# Side-chain substitutions in a minibinder for a bacterial DUF7674 protein

The target is a bacterial DUF7674 domain-containing protein.

Target sequence: MIDKDEMFPPILKASPSFTPMWEEFLEEWKDENDLPLYLVLGELSRHIASLVEARKVDELKEIFLIVEHWHIEGSAYVKEAATVGLLEELQGENNAVSIEAYLLTESKRWWLKVNEFWDSGKLIRES

Starting binder sequence: SKKELLVEQLVKILRRDLFLFAIETGKDVSKAEDLFRELQKAAAAMDADRAEETLNQIIDEMEKIAETPAEKAILQEFKEDAPKLVETLRQ

The predicted pose of the binder on its target:
Amino acid sequence: MIDKDEMFPPILKASPSFTPMWEEFLEEWKDENDLPLYLVLGELSRHIASLVEARKVDELKEIFLIVEHWHIEGSAYVKEAATVGLLEELQGENNAVSIEAYLLTESKRWWLKVNEFWDSGKLIRES
Amino acid sequence: SKKELLVEQLVKILRRDLFLFAIETGKDVSKAEDLFRELQKAAAAMDADRAEETLNQIIDEMEKIAETPAEKAILQEFKEDAPKLVETLRQ
């Protein structure tokens, strides 16, 4: 099971160019007992969007494999953060259509659920 | 500012709670979603009184819908998170 403190180390290995943002986030929030991870997931969304524009295909594939594992093996917090903290942010990026192409099975399933939540205001019965 | 960022974080947490509630119940939560958009406006304006009033209205709508223990547990999470946003806005 992947806990919230295990979310970002694999991301930094897959995408070393995110490290300056991660270090800035840690420095800004160093005095807080509970890091506001939803904020840095918003920064990861912007970073992913920039990698798509830069055509960093292999890096993106690694990132989305990691995100897929958050959905499958994450704690309740990690699964929720992967969906509402990351996927919802990615849907707001200008190049969201291009980003969607990198999603794997579970992340695509949740992407569709988030999209329906935003589009209609009505919710599909959970199976 | 840090306050604005913490408000943003707390609004995202509350949105998570509503999304999970919606998935769990499978029912029409559109009234609660419309009120959540009003909450987002109140939070963006840093208007604590408007945010608190709107949160109470969202909770009222969710209470009309919640039936199962699982649904009520998610509603309880929302109810525990809501005052954190209001307190942060009032700092």

Every structure and every change in binding described here is computed, and none has been measured.

## Helix 1 and the center of the site

Trial 1 makes the substitution R15L in helix 1 of the binder, where Arg15 lies against target Trp118 and forms a salt bridge with target Glu88. Predicted binding after R15L is greatly improved. Leu15 keeps both neighbors and adds target Val84 and Phe117, while binder Lys12 takes up a salt bridge to Glu88. A leucine probably suits this largely nonpolar patch better than a charged group, which is costly to remove from water. The variant becomes the parent, the best design so far, on which further substitutions are made and judged.

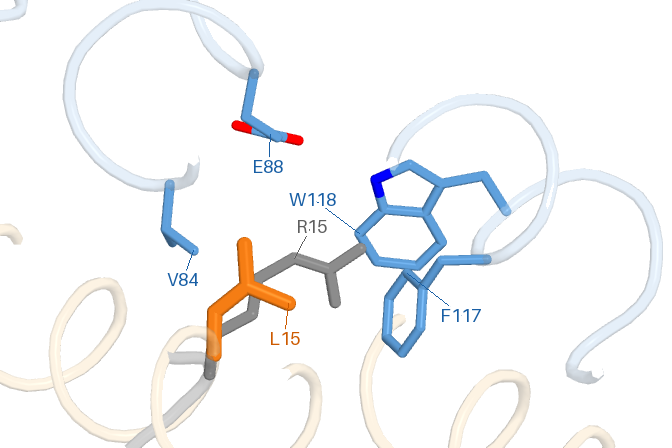
R15L, with the old side chain in gray, the new one in orange, and target Val84, Glu88, Phe117 and Trp118 in blue. The close-ups each come from a single predicted structure, whose polar contacts are dashed; the text counts only contacts that most of the models share.

Trial 2 introduces E24T at a binder glutamate whose backbone hydrogen-bonds to target Arg125. The computed verdict is neutral, and the parent stays. Thr24 makes the same bond, as is reasonable for an interaction that does not use the side chain.

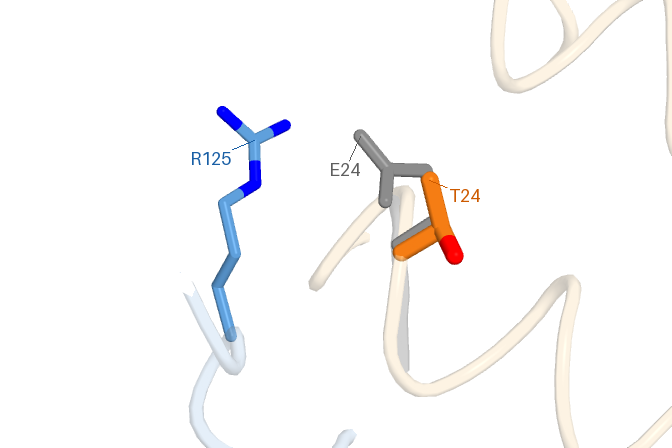
E24T beside target Arg125.

Trial 3 combines K12Y and F19W. Binder Lys12 touches target Tyr38, bonds to the backbone of Val84 and pairs with Glu88 and Glu89. Binder Phe19 sits among target Thr83, Val84, Trp110, Lys113, Val114, Phe117 and Leu123. When the pair enters the parent, modelled binding declines sharply, and both are dropped. The binder can no longer be placed reliably, so its new contacts are unknown. Lost charge pairing, crowding by the larger tryptophan, or both could be responsible.

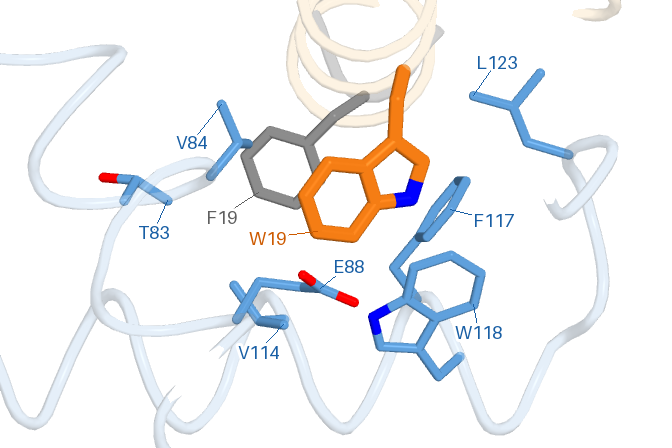
F19W among target Thr83, Val84, Val114, Phe117 and Leu123.

Trial 4 pairs K12F, which replaces the same salt-bridging lysine, with E71R, at a helix 4 glutamate that has no consistent contact with the target. Binding would be expected to suffer severely, so the parent is kept. Again no dependable binding arrangement emerges. The loss of Lys12 is the likelier cause because it lies in the interface, although this trial does not separate the two.

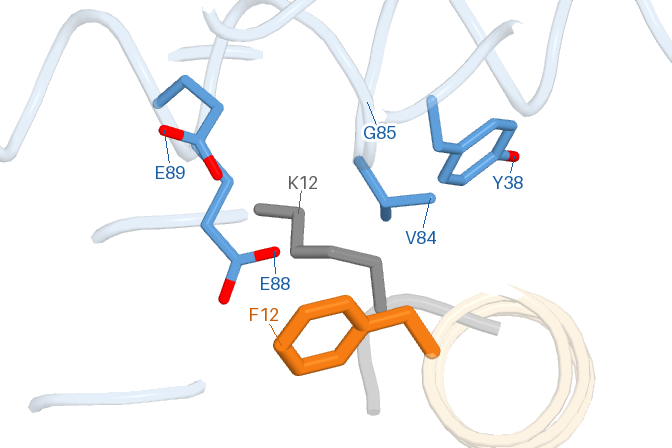
K12F near target Tyr38, Val84, Glu88 and Glu89.

Trial 5 makes R16K and I23L. Binder Arg16 rests on target Val84 and pairs with Glu80, while binder Ile23 touches target Trp110 and Leu123. Together the substitutions are predicted to enhance affinity, and both pass into the new parent. Lys16 preserves the arginine's contacts, and Leu23 additionally reaches target Lys113, though binder Lys12 loses its bond to the Val84 backbone. A better fit of leucine's differently branched side chain is plausible, but the credit belongs to the pair.

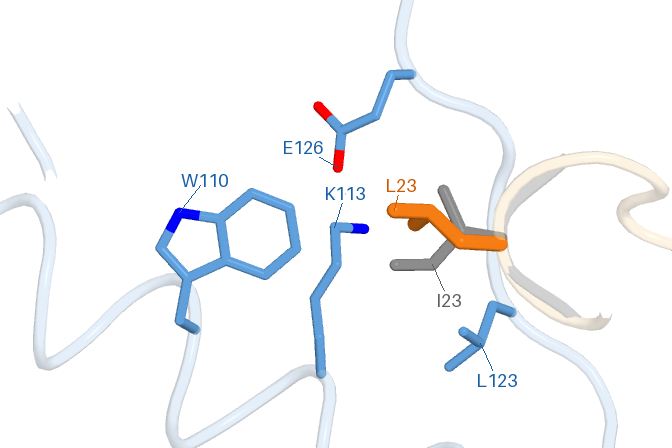
I23L with target Trp110, Lys113, Leu123 and Glu126.

Trial 6 applies K16R, at the lysine facing target Glu80 and Val84, together with T88R, at a helix 4 threonine with no lasting target contact. Computed binding afterward is much reduced, and neither is retained. Arg16 keeps the lysine's partners and Arg88 finds none, yet the binder shifts, and its Leu15 parts from target Val84. Since earlier parents accommodated Arg16, an indirect effect of T88R is possible. The contacts at the substituted positions do not explain so large a loss.

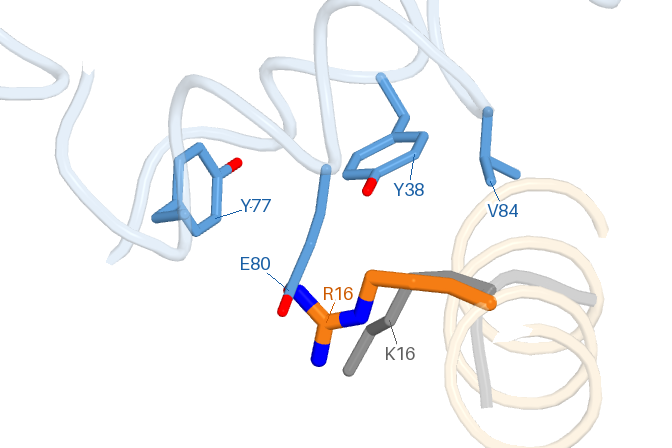
K16R with target Tyr38, Tyr77, Glu80 and Val84.

## Helix 2 and the adjoining face of helix 1

Trial 7 places E33M in helix 2. Binder Glu33 lies on target Phe117 and Trp118 and hydrogen-bonds to the target backbone at Trp118 and Gly121. The predicted effect is neutral, leaving the parent in place. Met33 touches both rings but makes neither bond, so its more hydrophobic surface may roughly repay the lost polar interactions.

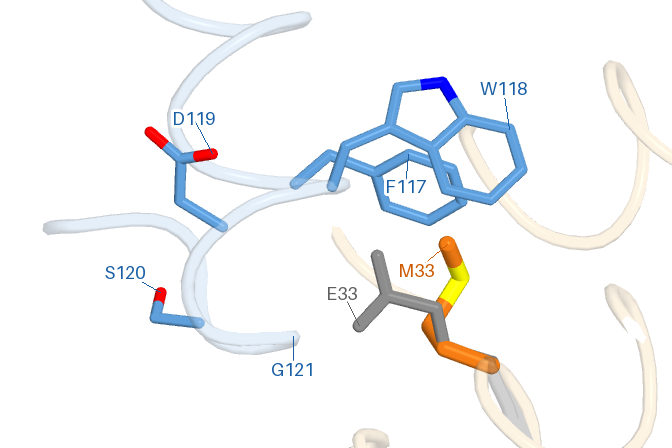
E33M alongside the target segment from Phe117 to Gly121.

Trial 8 tests R37K, where binder Arg37 leans on target Trp118 and donates a hydrogen bond to its backbone. When lysine is introduced, modelled binding holds steady, and the parent is unchanged. Lys37 still touches Trp118, but the bonds to that residue's backbone from binder positions 33 and 37 disappear. They appear to contribute little, perhaps because water can replace them.

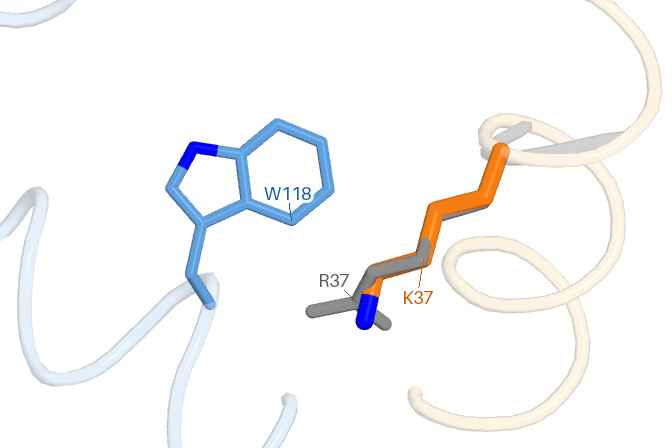
R37K next to target Trp118.

Trial 9 makes F19M alone, replacing the binder ring that sits in the target pocket around Val84, Trp110, Val114 and Phe117. Binding is expected to be badly compromised, and Phe19 stays. Met19 reaches only Val84 and Phe117. The binder also moves, breaking the backbone hydrogen bond between its Val29 and target Gly121. Hydrophobicity alone seems insufficient here, since a slim, flexible chain does not fill space as a flat ring does.

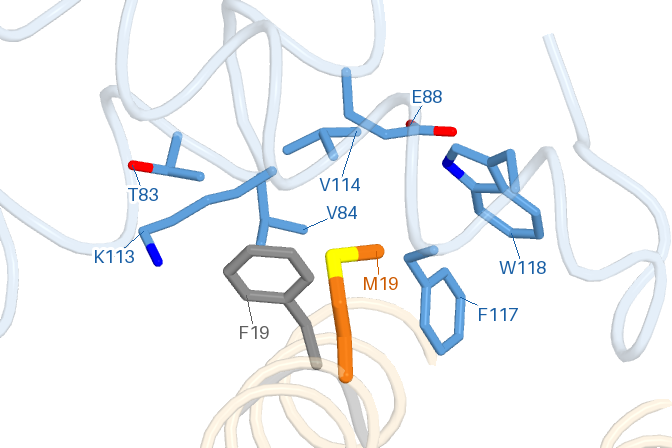
F19M amid target Thr83, Val84, Lys113, Val114 and Phe117.

Trial 10 joins Q9S with R37M. Binder Gln9 contacts target Pro36 and Leu39 and bonds to the backbone of Tyr38, while binder Arg37 holds target Trp118. Relative to the parent, the pair is predicted to reduce affinity greatly and is set aside. Ser9 retains only Leu39, and Met37 lies against target Lys122 and Leu123. In the displaced binder, Leu5 loses target Trp29 and Lys12 loses target Tyr38. Serine may be too short to seat helix 1, or methionine may draw helix 2 toward another surface.

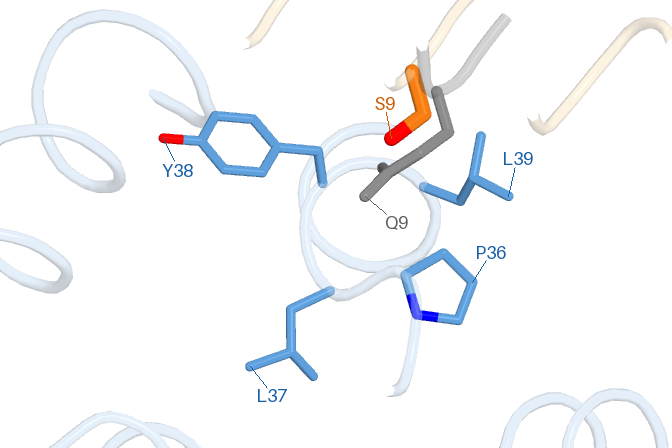
Q9S facing target Pro36, Leu37, Tyr38 and Leu39.

Trial 11 examines K12H by itself. In this parent, binder Lys12 lies along target Tyr38 and forms salt bridges with Glu88 and Glu89. Predicted binding after the substitution is far weaker, so the lysine remains. His12 only grazes Glu89, and the salt bridges are gone. Histidine is shorter and mostly uncharged at neutral pH, which suggests that this acidic patch calls for both reach and positive charge.

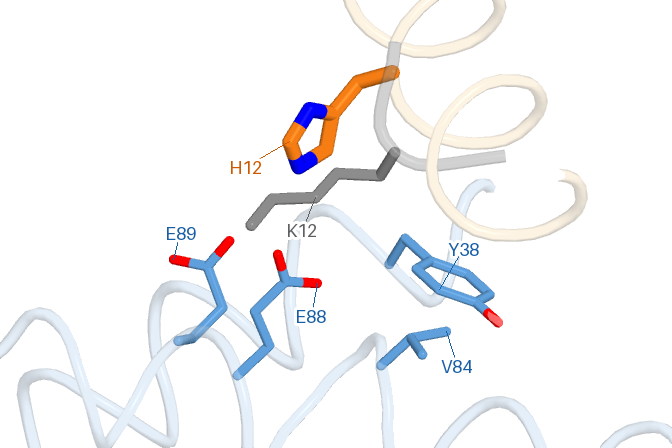
K12H with target Tyr38, Val84, Glu88 and Glu89.

Trial 12 introduces F36Y at a helix 2 ring that just brushes target Trp118. The modelled verdict is about even, and the substitution is not adopted. Tyr36 meets Trp118 more fully, while binder Glu33 and Arg37 lose their bonds to its backbone. These changes may be individually small or may cancel.

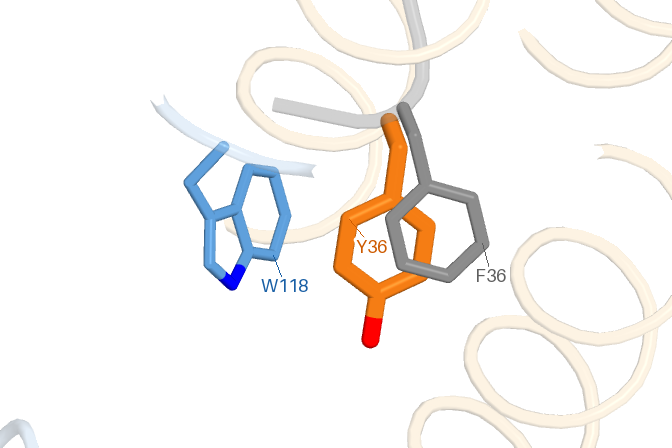
F36Y beside target Trp118.

Trial 13 combines K12L, at the lysine paired with target Glu88 and Glu89, and K27D, at a binder loop residue in glancing contact with target Gly121 and Lys122. With both in place, computed binding declines, and the parent stands. Leu12 still touches target Tyr38 but cannot form salt bridges, and Asp27 remains as peripheral as its predecessor. Lost charge at position 12 is the likely reason, consistent with the other replacements there, although K27D may contribute.

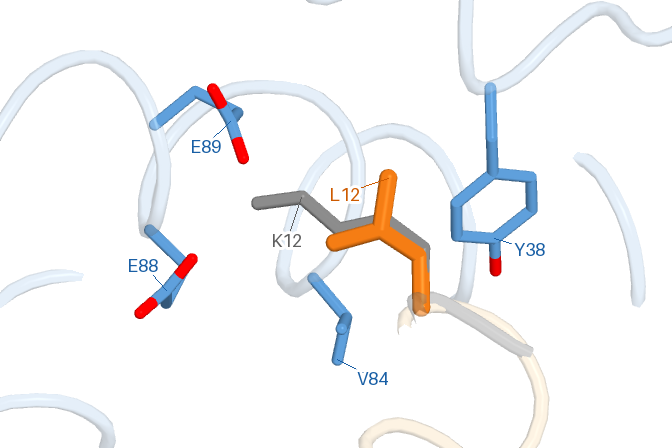
K12L near target Tyr38, Val84, Glu88 and Glu89.

## The amino-terminal flank and the aromatic surface

Trial 14 makes Q9W and E24K. Binder Gln9 sits against target Pro36 and Leu39 and bonds to the Tyr38 backbone, whereas binder Glu24 now scarcely reaches target Arg125. Binding would be expected to stay much the same, and neither substitution is carried forward. Trp9 gives up the hydrogen bond but keeps Pro36 and Leu39, and binder Ile13 and Lys16 gain contact with Tyr38. Taken with the serine variant, this hints that covering the surface matters more than the bond, though both trials include a second substitution.

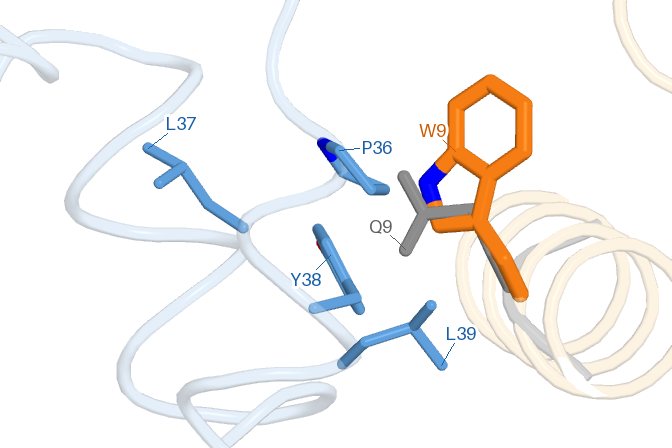
Q9W facing target Pro36, Leu37, Tyr38 and Leu39.

Trial 15 pairs L5K with K16F. Binder Leu5 rests on target Trp29, and binder Lys16 touches target Val84 while pairing with Glu80. The variant is predicted to have far lower affinity than the parent and is discarded. Lys5 moves to target Leu39, and Phe16 leaves Glu80 for target Thr83, Val84 and Phe117. The binder slides, and its Gln9 loses the bond to target Tyr38. Either substitution could be at fault, since one puts a charge at a hydrophobic contact and the other removes a charge beside an acid.

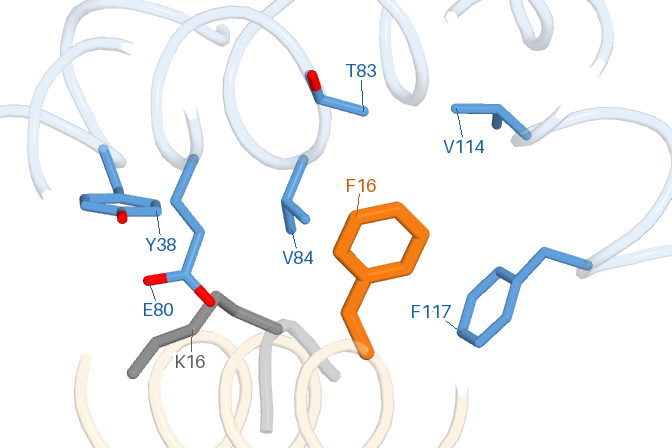
K16F with target Glu80, Thr83, Val84 and Phe117.

Trial 16 combines K2N with F19W. Binder Lys2 bonds to the backbone of target Glu28, lies on Trp29 and pairs with Glu32, while binder Phe19 fills the central pocket. Modelled binding after the two substitutions is greatly reduced, and the parent is retained. The complex is too uncertain for contacts to be assigned. Both variants containing Trp19 behave this way, suggesting that its ring is too large, but F19W is never tested alone.

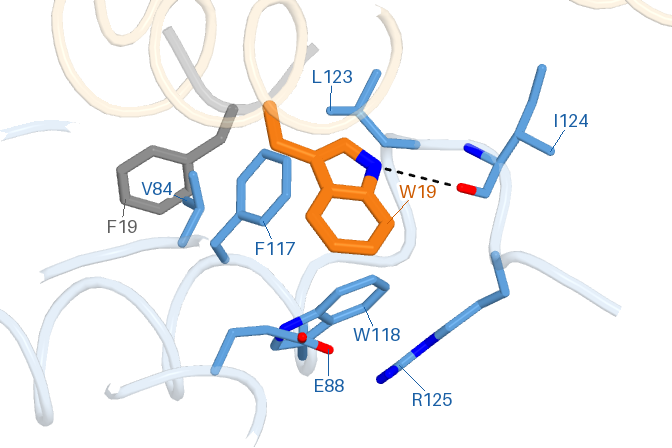
F19W among target Val84, Glu88, Phe117, Trp118 and Leu123.

Trial 17 tests E33V, at the binder glutamate that lies on target Phe117 and Trp118 and bonds to the nearby target backbone. The predicted verdict is favorable, and this variant becomes the parent. Val33 keeps both aromatic contacts without the hydrogen bonds, and binder Glu24 regains its backbone bond to target Arg125. Methionine touches the same rings with no gain, so nonpolar character cannot be the whole explanation. Compact valine may fit more closely or sacrifice less mobility on binding.

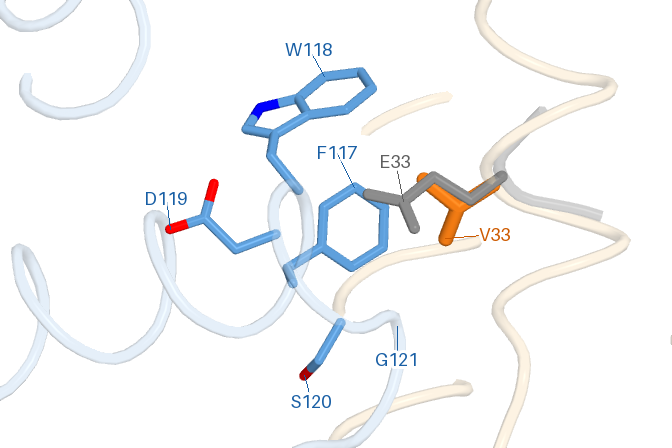
E33V alongside the target segment from Phe117 to Gly121.

Trial 18 makes K2R, at the binder lysine that engages target Glu28, Trp29 and Glu32. When arginine enters the parent, computed binding holds steady, so Lys2 is kept. Arg2 preserves those interactions and adds a salt bridge with Glu28. An extra ion pair at the edge of an interface probably earns little because water competes for both charges.

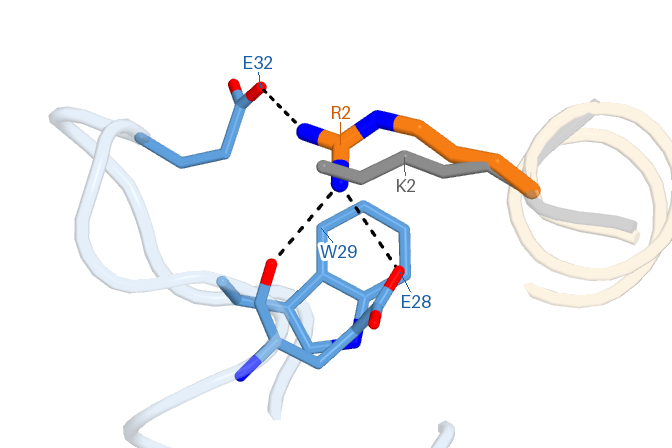
K2R with target Glu28, Trp29 and Glu32.

## The interface as a whole

The best design carries R15L, R16K, I23L and E33V. Its interface is modelled with confidence, and it is predicted to bind far better than the starting design.

Final binder sequence: SKKELLVEQLVKILLKDLFLFALETGKDVSKAVDLFRELQKAAAAMDADRAEETLNQIIDEMEKIAETPAEKAILQEFKEDAPKLVETLRQ

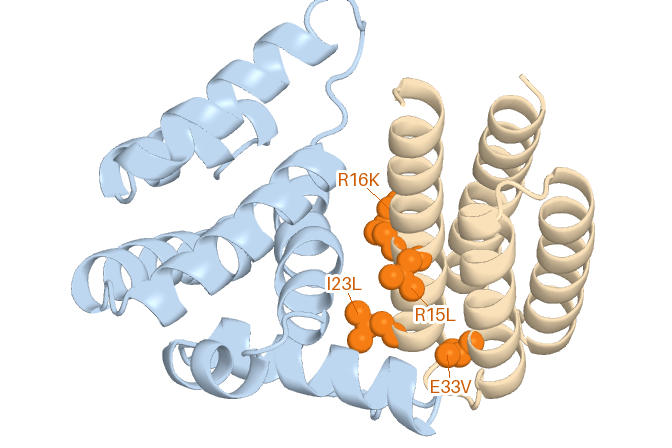
The final complex, with the target in pale blue, the binder in pale orange and the side chains that differ from the start as orange spheres.

The predictions favor a binder whose first helix presents a closely fitted hydrophobic center. Leucine at position 15, the largest computed gain, covers target Val84, Phe117 and Trp118. Phenylalanine at 19 fills the neighboring pocket, and leucine at 23 extends the contact toward target Trp110 and Leu123. On helix 2, a compact nonpolar residue such as valine at 33 suits the target's aromatic rings.

Around that center, the predictions favor positive charges facing the target's acids: above all lysine at binder position 12, near Glu88 and Glu89, and less certainly lysine at 16, near Glu80, and lysine or arginine at 2, near Glu32. Paired substitutions also suggest keeping binder Leu5 on target Trp29, and a side chain at 9 large enough to span target Pro36 and Leu39. Binder positions 24 and 36, and a lysine at 37, offer some latitude.

The changes to avoid, on these predictions, are removing the charge at position 12 and replacing Phe19 with a slimmer or, probably, a bulkier side chain. The combinations that shift the binder across the target's surface are also disfavored, even when they create new contacts.